# Nanobody mutations against an archaeal DUF3194 domain-containing protein

The target is a DUF3194 domain-containing protein from unclassified Candidatus Bathyarchaeota: MGRPSVPVSSMTYEAIEELCERAEEAARRYILARVPRRSITDLTITVDAEETEDGDLNVNVDVEVKLSPTMRNFDVEGLVNEAVEASFKAVEDYLGKT

The starting nanobody, numbered sequentially along its chain, is: QVQLVESGGGLVQPGGSLRLSCAASGSIANAKRVGWYRQAPGEQRESVASMVNERIKMYADSVKGRFTISRDNAKNTVALQMNSLKPEDTAVYYCHALLRRGDDDYDYWGQGTQVTVSS

Backbone model:
């Protein structure tokens, strides 16, 4: 007999893990579509989720990109910002709001 | 037609707090997404926080643990509570809503409110 759910969030841990994976993949796919892979010296995307005391799910997105010195005039900050936005959109799509 | 109007910006010391509010002229209860973006001088606009549904709040890492987005459907407002403010948070903050109207999605943006964090 399973115990009743106490958290105000109704998502399972597996669903939360998939949501985070989808957000990470969206940010990664965005970046890889816009710069050559050979130009990337570091690409680290971390998405984690935390349930609050109020029952909300806080999802935090961290995108770190470093490009080779030959790309010194490229707008890395803009790329990162758009990748974060892509992760936000992916979560919206996963939840069926589109 | 929805109009968004931000308020609550200002000058604050590092470590201080501000609460931004966004009032909408039309209903945003059915918005697919509501959120806050910011743009500092000479920088690209960046996503800060977004509500995808009533329970799921997304944040850029730079504001993790310091900012909280919320909304009040009865008052038709979206808020951003900003704590532990840093000089790097200095920017114009924009309210955003994504709404389905008919068969299309429309982005609605506020005019922005200035937040300045300076010692």
């Amino acid at each position: 007999m399973g115990r009743p759910s106490v958290p105000v969030s109704s998502m399972t841990y597996e669903a939360i893990e998939e949501l985070c994976e989808r957000a990470e993949e969206a940010a990664r796919r965005y970046i890889l579509a816009r710069v050559p892979r050979r130009s990337i010296t570091d690409l680290t995307i971390t998405v984690d989720a935390e349930e609050t005391e109020d029952g909300d799910l806080n999802v935090n997105v961290d995108v770190e990109v470093k490009l080779s010195p030959t790309m010194r005039n490229f707008d890395v900050e803009g790329l990162v910002n758009e990748a974060v936005e892509a992760s936000f959109k992916a979560v919206e799509d996963y939840l069926g709001k589109t | 037609q929805v109009q968004l109007v931000e308020s609550g910006g200002g000058l604050v010391q590092p470590g201080g707090s501000l609460r931004l509010s966004c009032a909408a002229s039309g209903s945003i209860a059915n918005a697919k997404r509501v959120g806050w973006y910011r743009q500092a001088p000479g920088e690209q606009r960046e996503s800060v926080a977004s509500m995808v549904n009533e329970r799921i709040k997304m944040y850029a890492d730079s504001v993790k643990g310091r900012f909280t987005i919320s909304r009040d459907n009865a008052k038709n407002t979206v808020a951003l509570q900003m704590n532990s403010l840093k000089p790097e948070d200095t920017a114009v903050y924009y309210c955003h809503a994504l709404l389905r109207r008919g068969d299309d999605d429309y982005d609605y943006w506020g005019q922005g409110t200035q937040v300045t964090v300076s010692s």

All structures and effects on binding described here are computed predictions, not measurements.

## Asn53Leu and Ile56Pro

Both mutations fall in the binder's CDR2 loop, where Asn53 grazes target Leu95 and Ile56 rests against target Leu57 and Leu95. With this pair, the predicted hold on the target loosens sharply, and the starting design remains the incumbent, the best so far. No reliable pose emerges. Proline may distort the backbone where it pairs with a target strand, but the mutations cannot be judged separately.

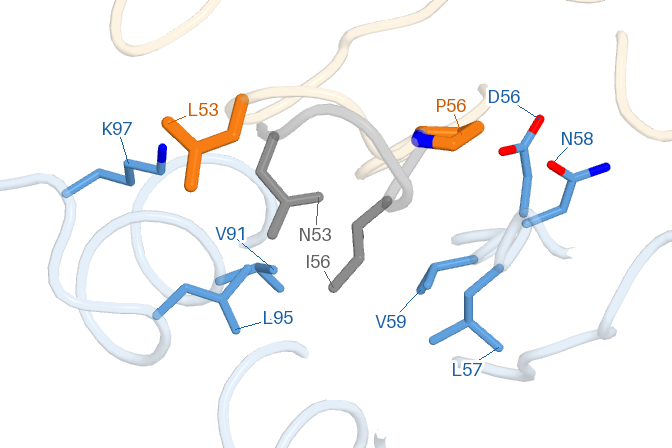
Ile56Pro and Asn53Leu, laid onto the earlier pose near target Leu57 and Leu95, with old side chains gray, new ones orange and target residues blue. Throughout, dashed lines are the polar contacts of just the one model drawn; the discussion ignores those that don't recur across predictions.

## Lys57Val

Lys57 in CDR2 forms a salt bridge with target Asp56, while its backbone hydrogen-bonds to target Leu57 and Val59. Following Lys57Val, the target is predicted to be bound far worse than by the incumbent. The complex cannot be modelled with confidence. Valine probably lacks both the reach and the charge to engage the aspartate.

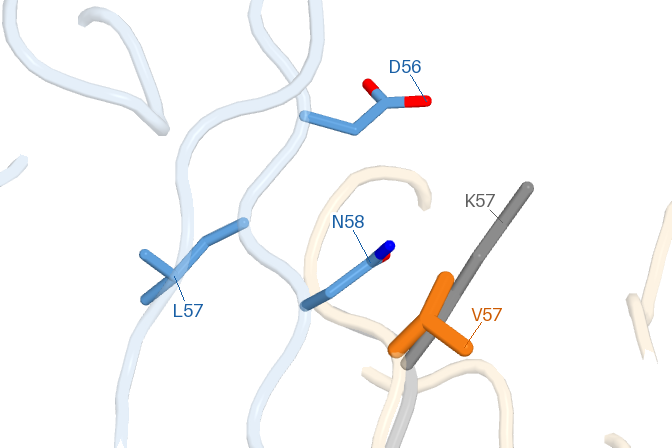
Lys57Val beside target Asp56, Leu57 and Asn58.

## Arg55Leu

Arg55 in CDR2 meets target Leu57 through a backbone hydrogen bond. Arg55Leu likely disfavors complex formation, according to the prediction, and is dropped. Leucine keeps that bond and adds packing against target Val6, so the contacts do not explain the decline.

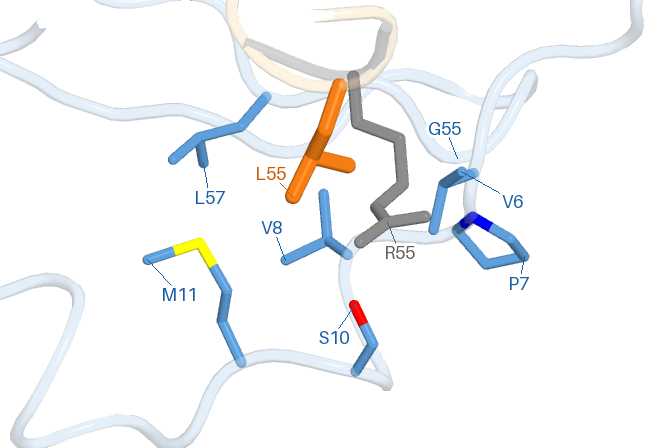
Arg55Leu near target Val6 and Leu57.

## Arg55Lys and Tyr59Phe

Arg55 pairs its backbone with target Leu57; Tyr59, also in CDR2, does so with target Val59 and Val61 while lying against target Asn58. With these mutations, the predicted hold tightens, and this design becomes the incumbent. The new residues keep the same contacts, although binder Met58 slips off target Val59. The tyrosine hydroxyl appears dispensable, but the gain has no evident cause and cannot be assigned to either mutation.

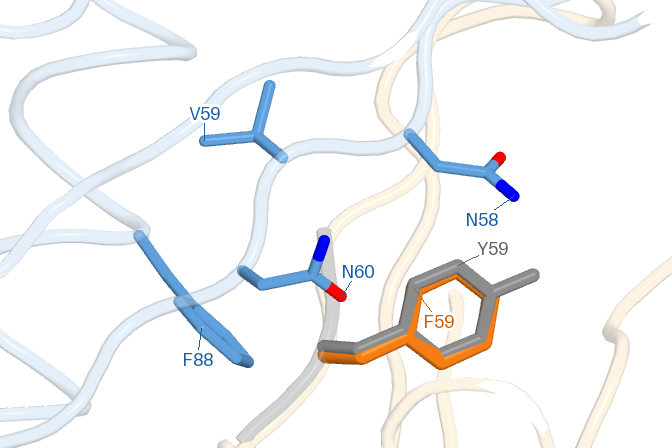
Tyr59Phe beside target Asn58, Val59 and Asn60.

## Lys55Arg and Lys57Leu

Binder Lys55 contributes backbone pairing, and Lys57 adds its salt bridge to target Asp56. Following the double mutation, the target is expected to be bound worse than by the incumbent, which stays. Leu57 retains the binder's backbone bonds and packing, while Arg55 takes over the salt bridge and reaches target Ser5 and Val8. A charge supplied from position 55 may be a poor substitute for one at 57, though the effects are entangled.

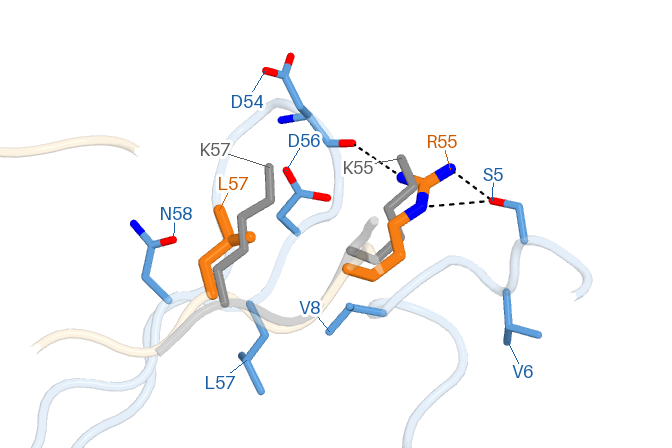
Lys55Arg and Lys57Leu near target Ser5, Val8 and Asp56.

## Ser50Tyr and Phe59Ala

In CDR2, Ser50 sits against Phe88 of a target helix, and Phe59 covers Asn58 of a target strand. Ser50Tyr with Phe59Ala is predicted to disfavor complex formation strongly, and neither is kept. No trustworthy pose is found. Tyrosine may crowd target Phe88, alanine may leave the strand uncovered, or both.

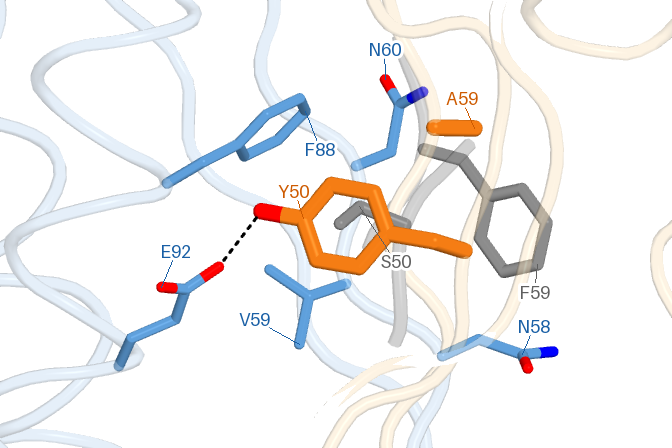
Phe59Ala and Ser50Tyr near target Asn58 and Phe88.

## Leu98His

Leu98 in CDR3 only brushes target Glu92. With Leu98His, the modelled hold tightens, and the mutation joins the incumbent. Histidine packs against the glutamate and hydrogen-bonds to it, plausibly suiting a carboxylate better than a hydrocarbon can. Elsewhere, binder Ile56 reaches target Leu19, and binder Met58 regains target Val59.

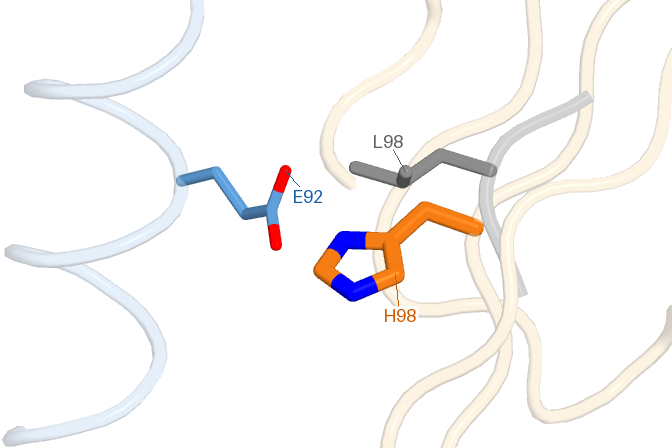
Leu98His beside target Glu92.

## Val52Tyr

Val52 in CDR2 lies against Val91, Glu92 and Leu95 on the target helix. Following Val52Tyr, the target is predicted to be bound better, making this design the incumbent. Tyrosine preserves that packing and hydrogen-bonds to the backbone of target Phe88. Binder Met58 gains target Val61 and Ser87, while contacts with target Val8 and Leu19 lapse. A broad ring with a polar tip seems to fit this helical surface well.

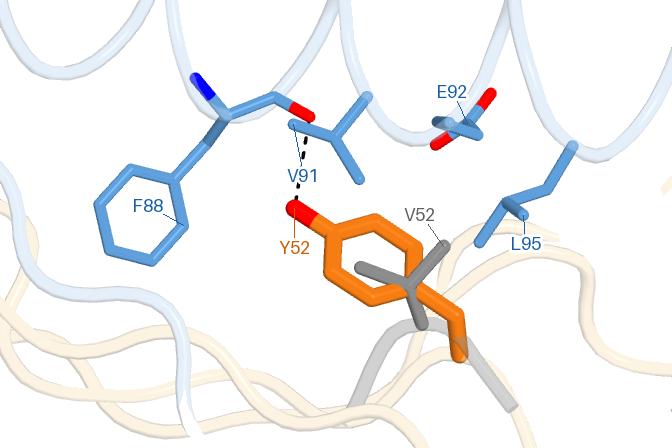
Val52Tyr against target Phe88, Val91, Glu92 and Leu95.

## Ile56Leu

Binder Ile56 now leans on target Leu95. Ile56Leu likely leaves predicted complex formation about unaffected, so the incumbent keeps isoleucine. Leucine touches target Leu57 as well as Leu95, suggesting that either isomer supplies enough nonpolar bulk.

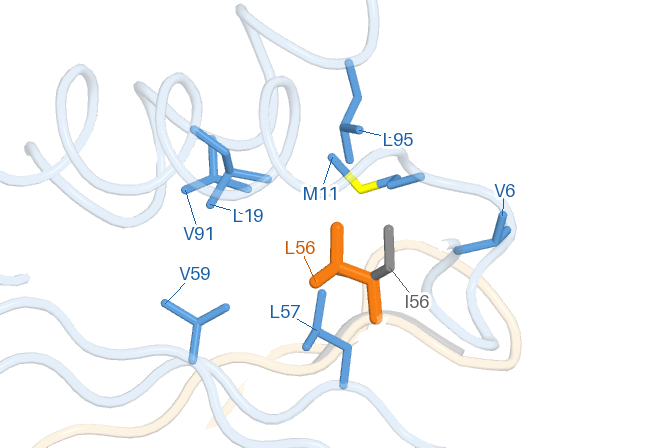
Ile56Leu near target Leu57 and Leu95.

## Tyr52Val and Phe59Tyr

These mutations restore starting residues where binder Tyr52 engages the target helix and Phe59 covers target Asn58. With both reversions, the predicted hold loosens, and the incumbent stands. Tyr59 makes the same contacts as phenylalanine, but Val52 loses the bond to target Phe88 and the packing on target Val91. Binder Met58 also leaves target Val61 and Ser87. Position 52 is the likelier cause, given its earlier effect alone.

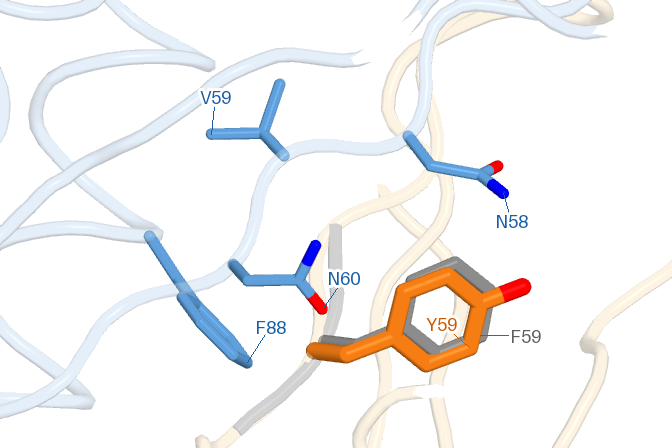
Phe59Tyr beside target Asn58, Val59 and Asn60.

## Phe59Met

Binder Phe59 combines backbone pairing with a ring laid against target Asn58. Following Phe59Met, the target is expected to be bound worse than by the incumbent, and phenylalanine stays. The backbone bonds survive, but the packing disappears. A flexible chain may cover this strand less well than a flat ring.

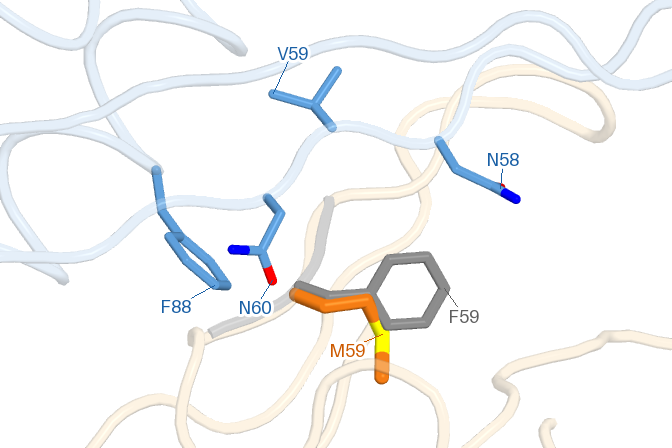
Phe59Met near target Asn58 and Asn60.

## Ser50Asp and Tyr52Glu

Binder Ser50 touches target Phe88, and Tyr52 spans the helix from there to target Leu95. Together, Ser50Asp and Tyr52Glu likely disfavor the modelled complex, and both are discarded. Asp50 still touches Phe88. Glu52 bonds to the backbone of target Glu92 but brings a like charge close to it and loses target Leu95. Binder Arg33 and Ser47 also lose their bonds to target Glu85. Added negative charge probably suits this acidic helix poorly.

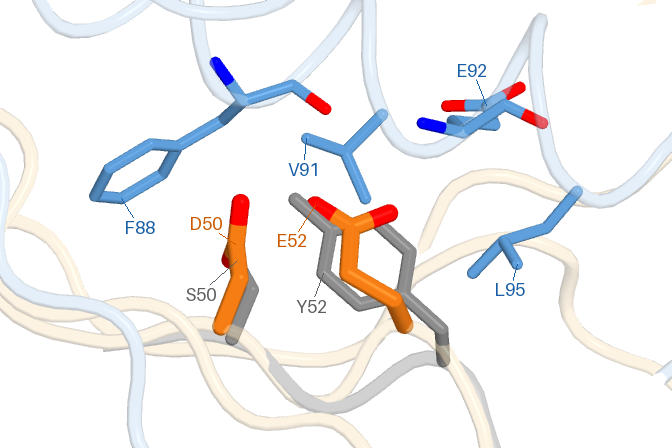
Tyr52Glu and Ser50Asp near target Phe88, Val91 and Glu92.

## Lys32Asn

Lys32 in CDR1 packs against target Glu92 and forms a salt bridge with it. With Lys32Asn, the predicted hold is essentially unchanged, and the incumbent is retained. Asparagine keeps only the packing, while binder Arg100 forms a salt bridge with target Asp93. That may compensate, or Glu92 may already have enough partners.

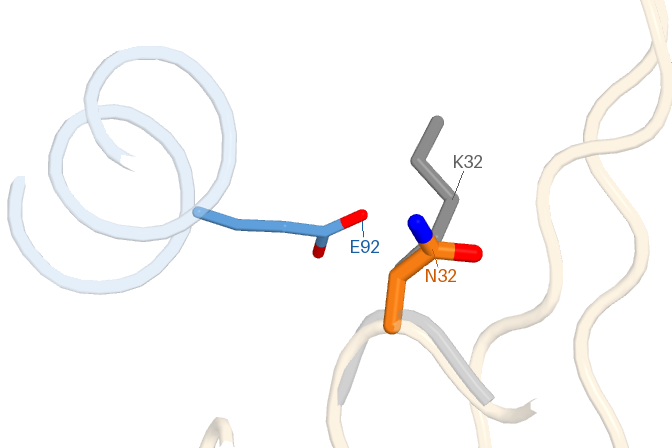
Lys32Asn beside target Glu92.

## Ile56Thr

Binder Ile56 offers a nonpolar side chain to target Leu95. Following Ile56Thr, the target is predicted to be bound far worse than by the incumbent, which stays. No dependable pose results. Threonine is branched like isoleucine but smaller and polar; since leucine is tolerated, nonpolar bulk appears to be the requirement.

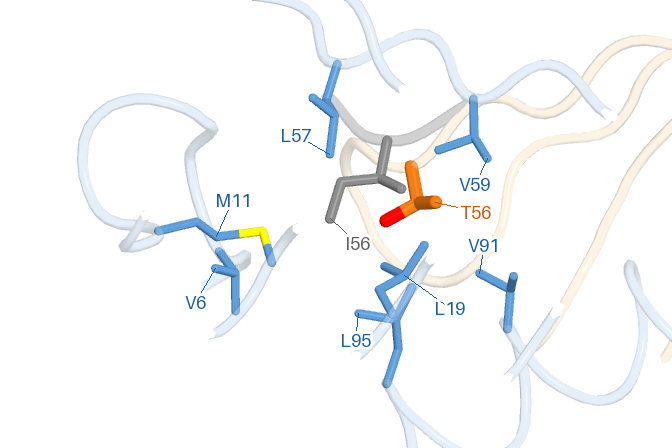
Ile56Thr, laid onto the earlier pose near target Leu57, Val91 and Leu95.

## Lys55Phe

Binder Lys55 holds target Leu57 through its backbone. Lys55Phe is expected to leave complex formation largely unaffected, and is not carried forward. The backbone bond persists, so a positive charge seems unnecessary here, although the earlier setback with leucine remains unexplained.

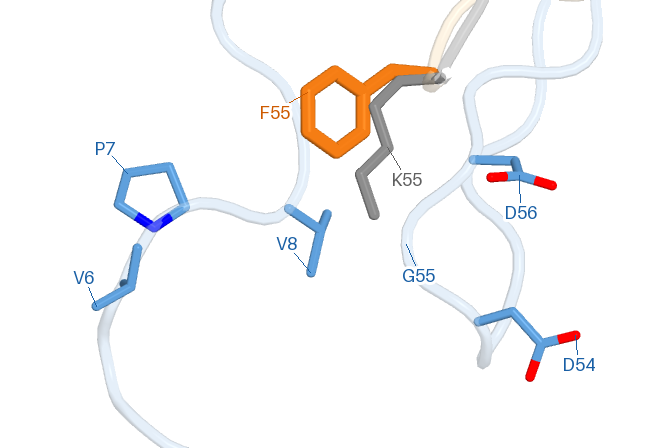
Lys55Phe near target Val6, Gly55 and Asp56.

## Phe59Leu

Binder Phe59 lies on target Asn58 and pairs with target Val59 and Val61. With Phe59Leu, the predicted hold loosens sharply, and the incumbent stands. Leucine keeps all these contacts, so they do not account for the drop. Taken with methionine, the result suggests that aromatic shape matters more than hydrophobicity alone.

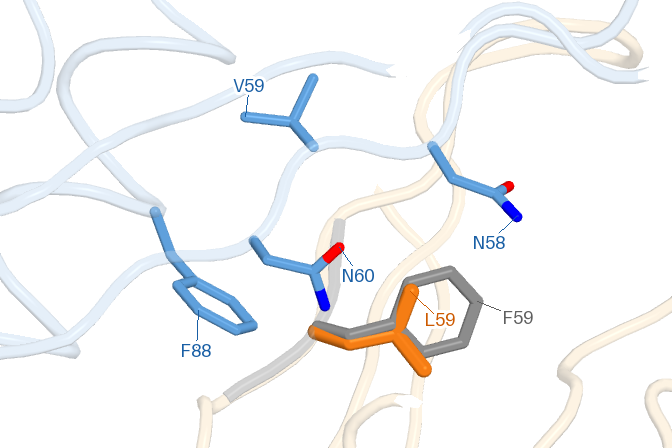
Phe59Leu beside target Asn58, Val59 and Asn60.

## Arg33Glu

Arg33 in CDR1 forms salt bridges with target Glu85 and Glu92. Following Arg33Glu, the target is predicted to be bound worse than by the incumbent, so arginine stays. Glu33 sits near the like charge of Glu92, and binder Tyr37 and Ser47 lose their hydrogen bonds to Glu85. Binder Arg45 now bridges to Glu85, apparently too little to offset the charge reversal.

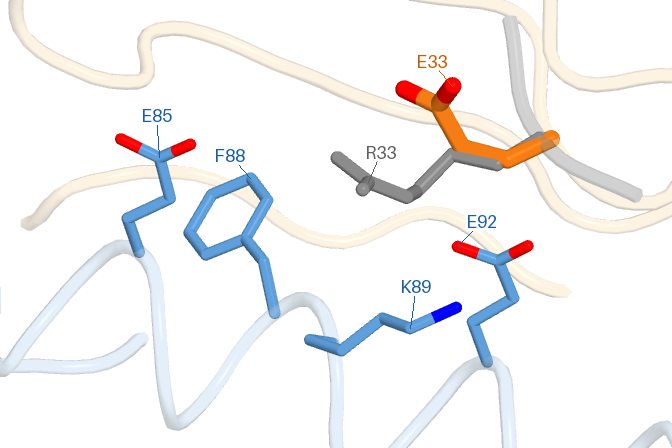
Arg33Glu near target Glu85 and Glu92.

## What the target asks of a binder

The best design carries Val52Tyr, Arg55Lys, Tyr59Phe and Leu98His. Its interface is modelled with confidence, and its predicted binding is far better than that of the starting design.

Its sequence is: QVQLVESGGGLVQPGGSLRLSCAASGSIANAKRVGWYRQAPGEQRESVASMYNEKIKMFADSVKGRFTISRDNAKNTVALQMNSLKPEDTAVYYCHAHLRRGDDDYDYWGQGTQVTVSS

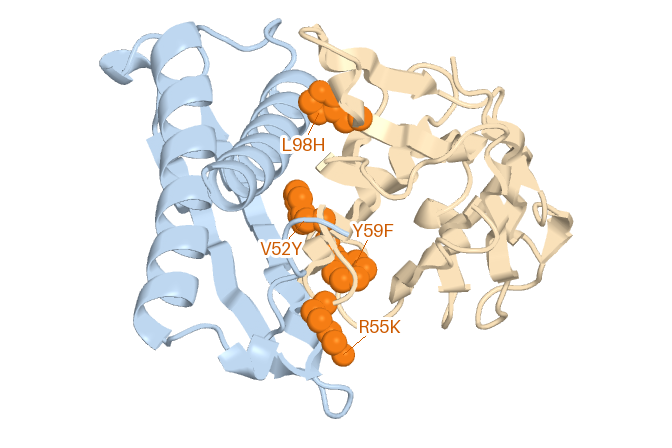
The final complex, with the target pale blue, the binder pale orange and the side chains that differ from the start shown as orange spheres.

The predictions favor a binder that engages both a strand and a helix of the target. Along the strand, the backbones of binder residues 55, 57, 59 and 61 pair with target Leu57, Val59 and Val61. Here the preferred side chains are isoleucine or leucine at 56, lysine at 57 facing target Asp56, and an aromatic ring at 59. Position 55 accepts lysine or phenylalanine. Binder Met58, never varied, packs between strand and helix.

Along the helix, the predictions favor tyrosine at 52 against target Phe88, Val91 and Leu95, arginine at 33 for target Glu85 and Glu92, and histidine at 98 to hydrogen-bond with Glu92. Framework Tyr37 and Ser47 also bond to Glu85, while the charge at binder position 32 appears dispensable.

They argue against acidic residues facing the helix's glutamates, threonine at 56, valine at 57, leucine at 55 and aliphatic replacements at 59. Proline at 56 and departures from serine at 50 are also suspect, though each appears only alongside another mutation.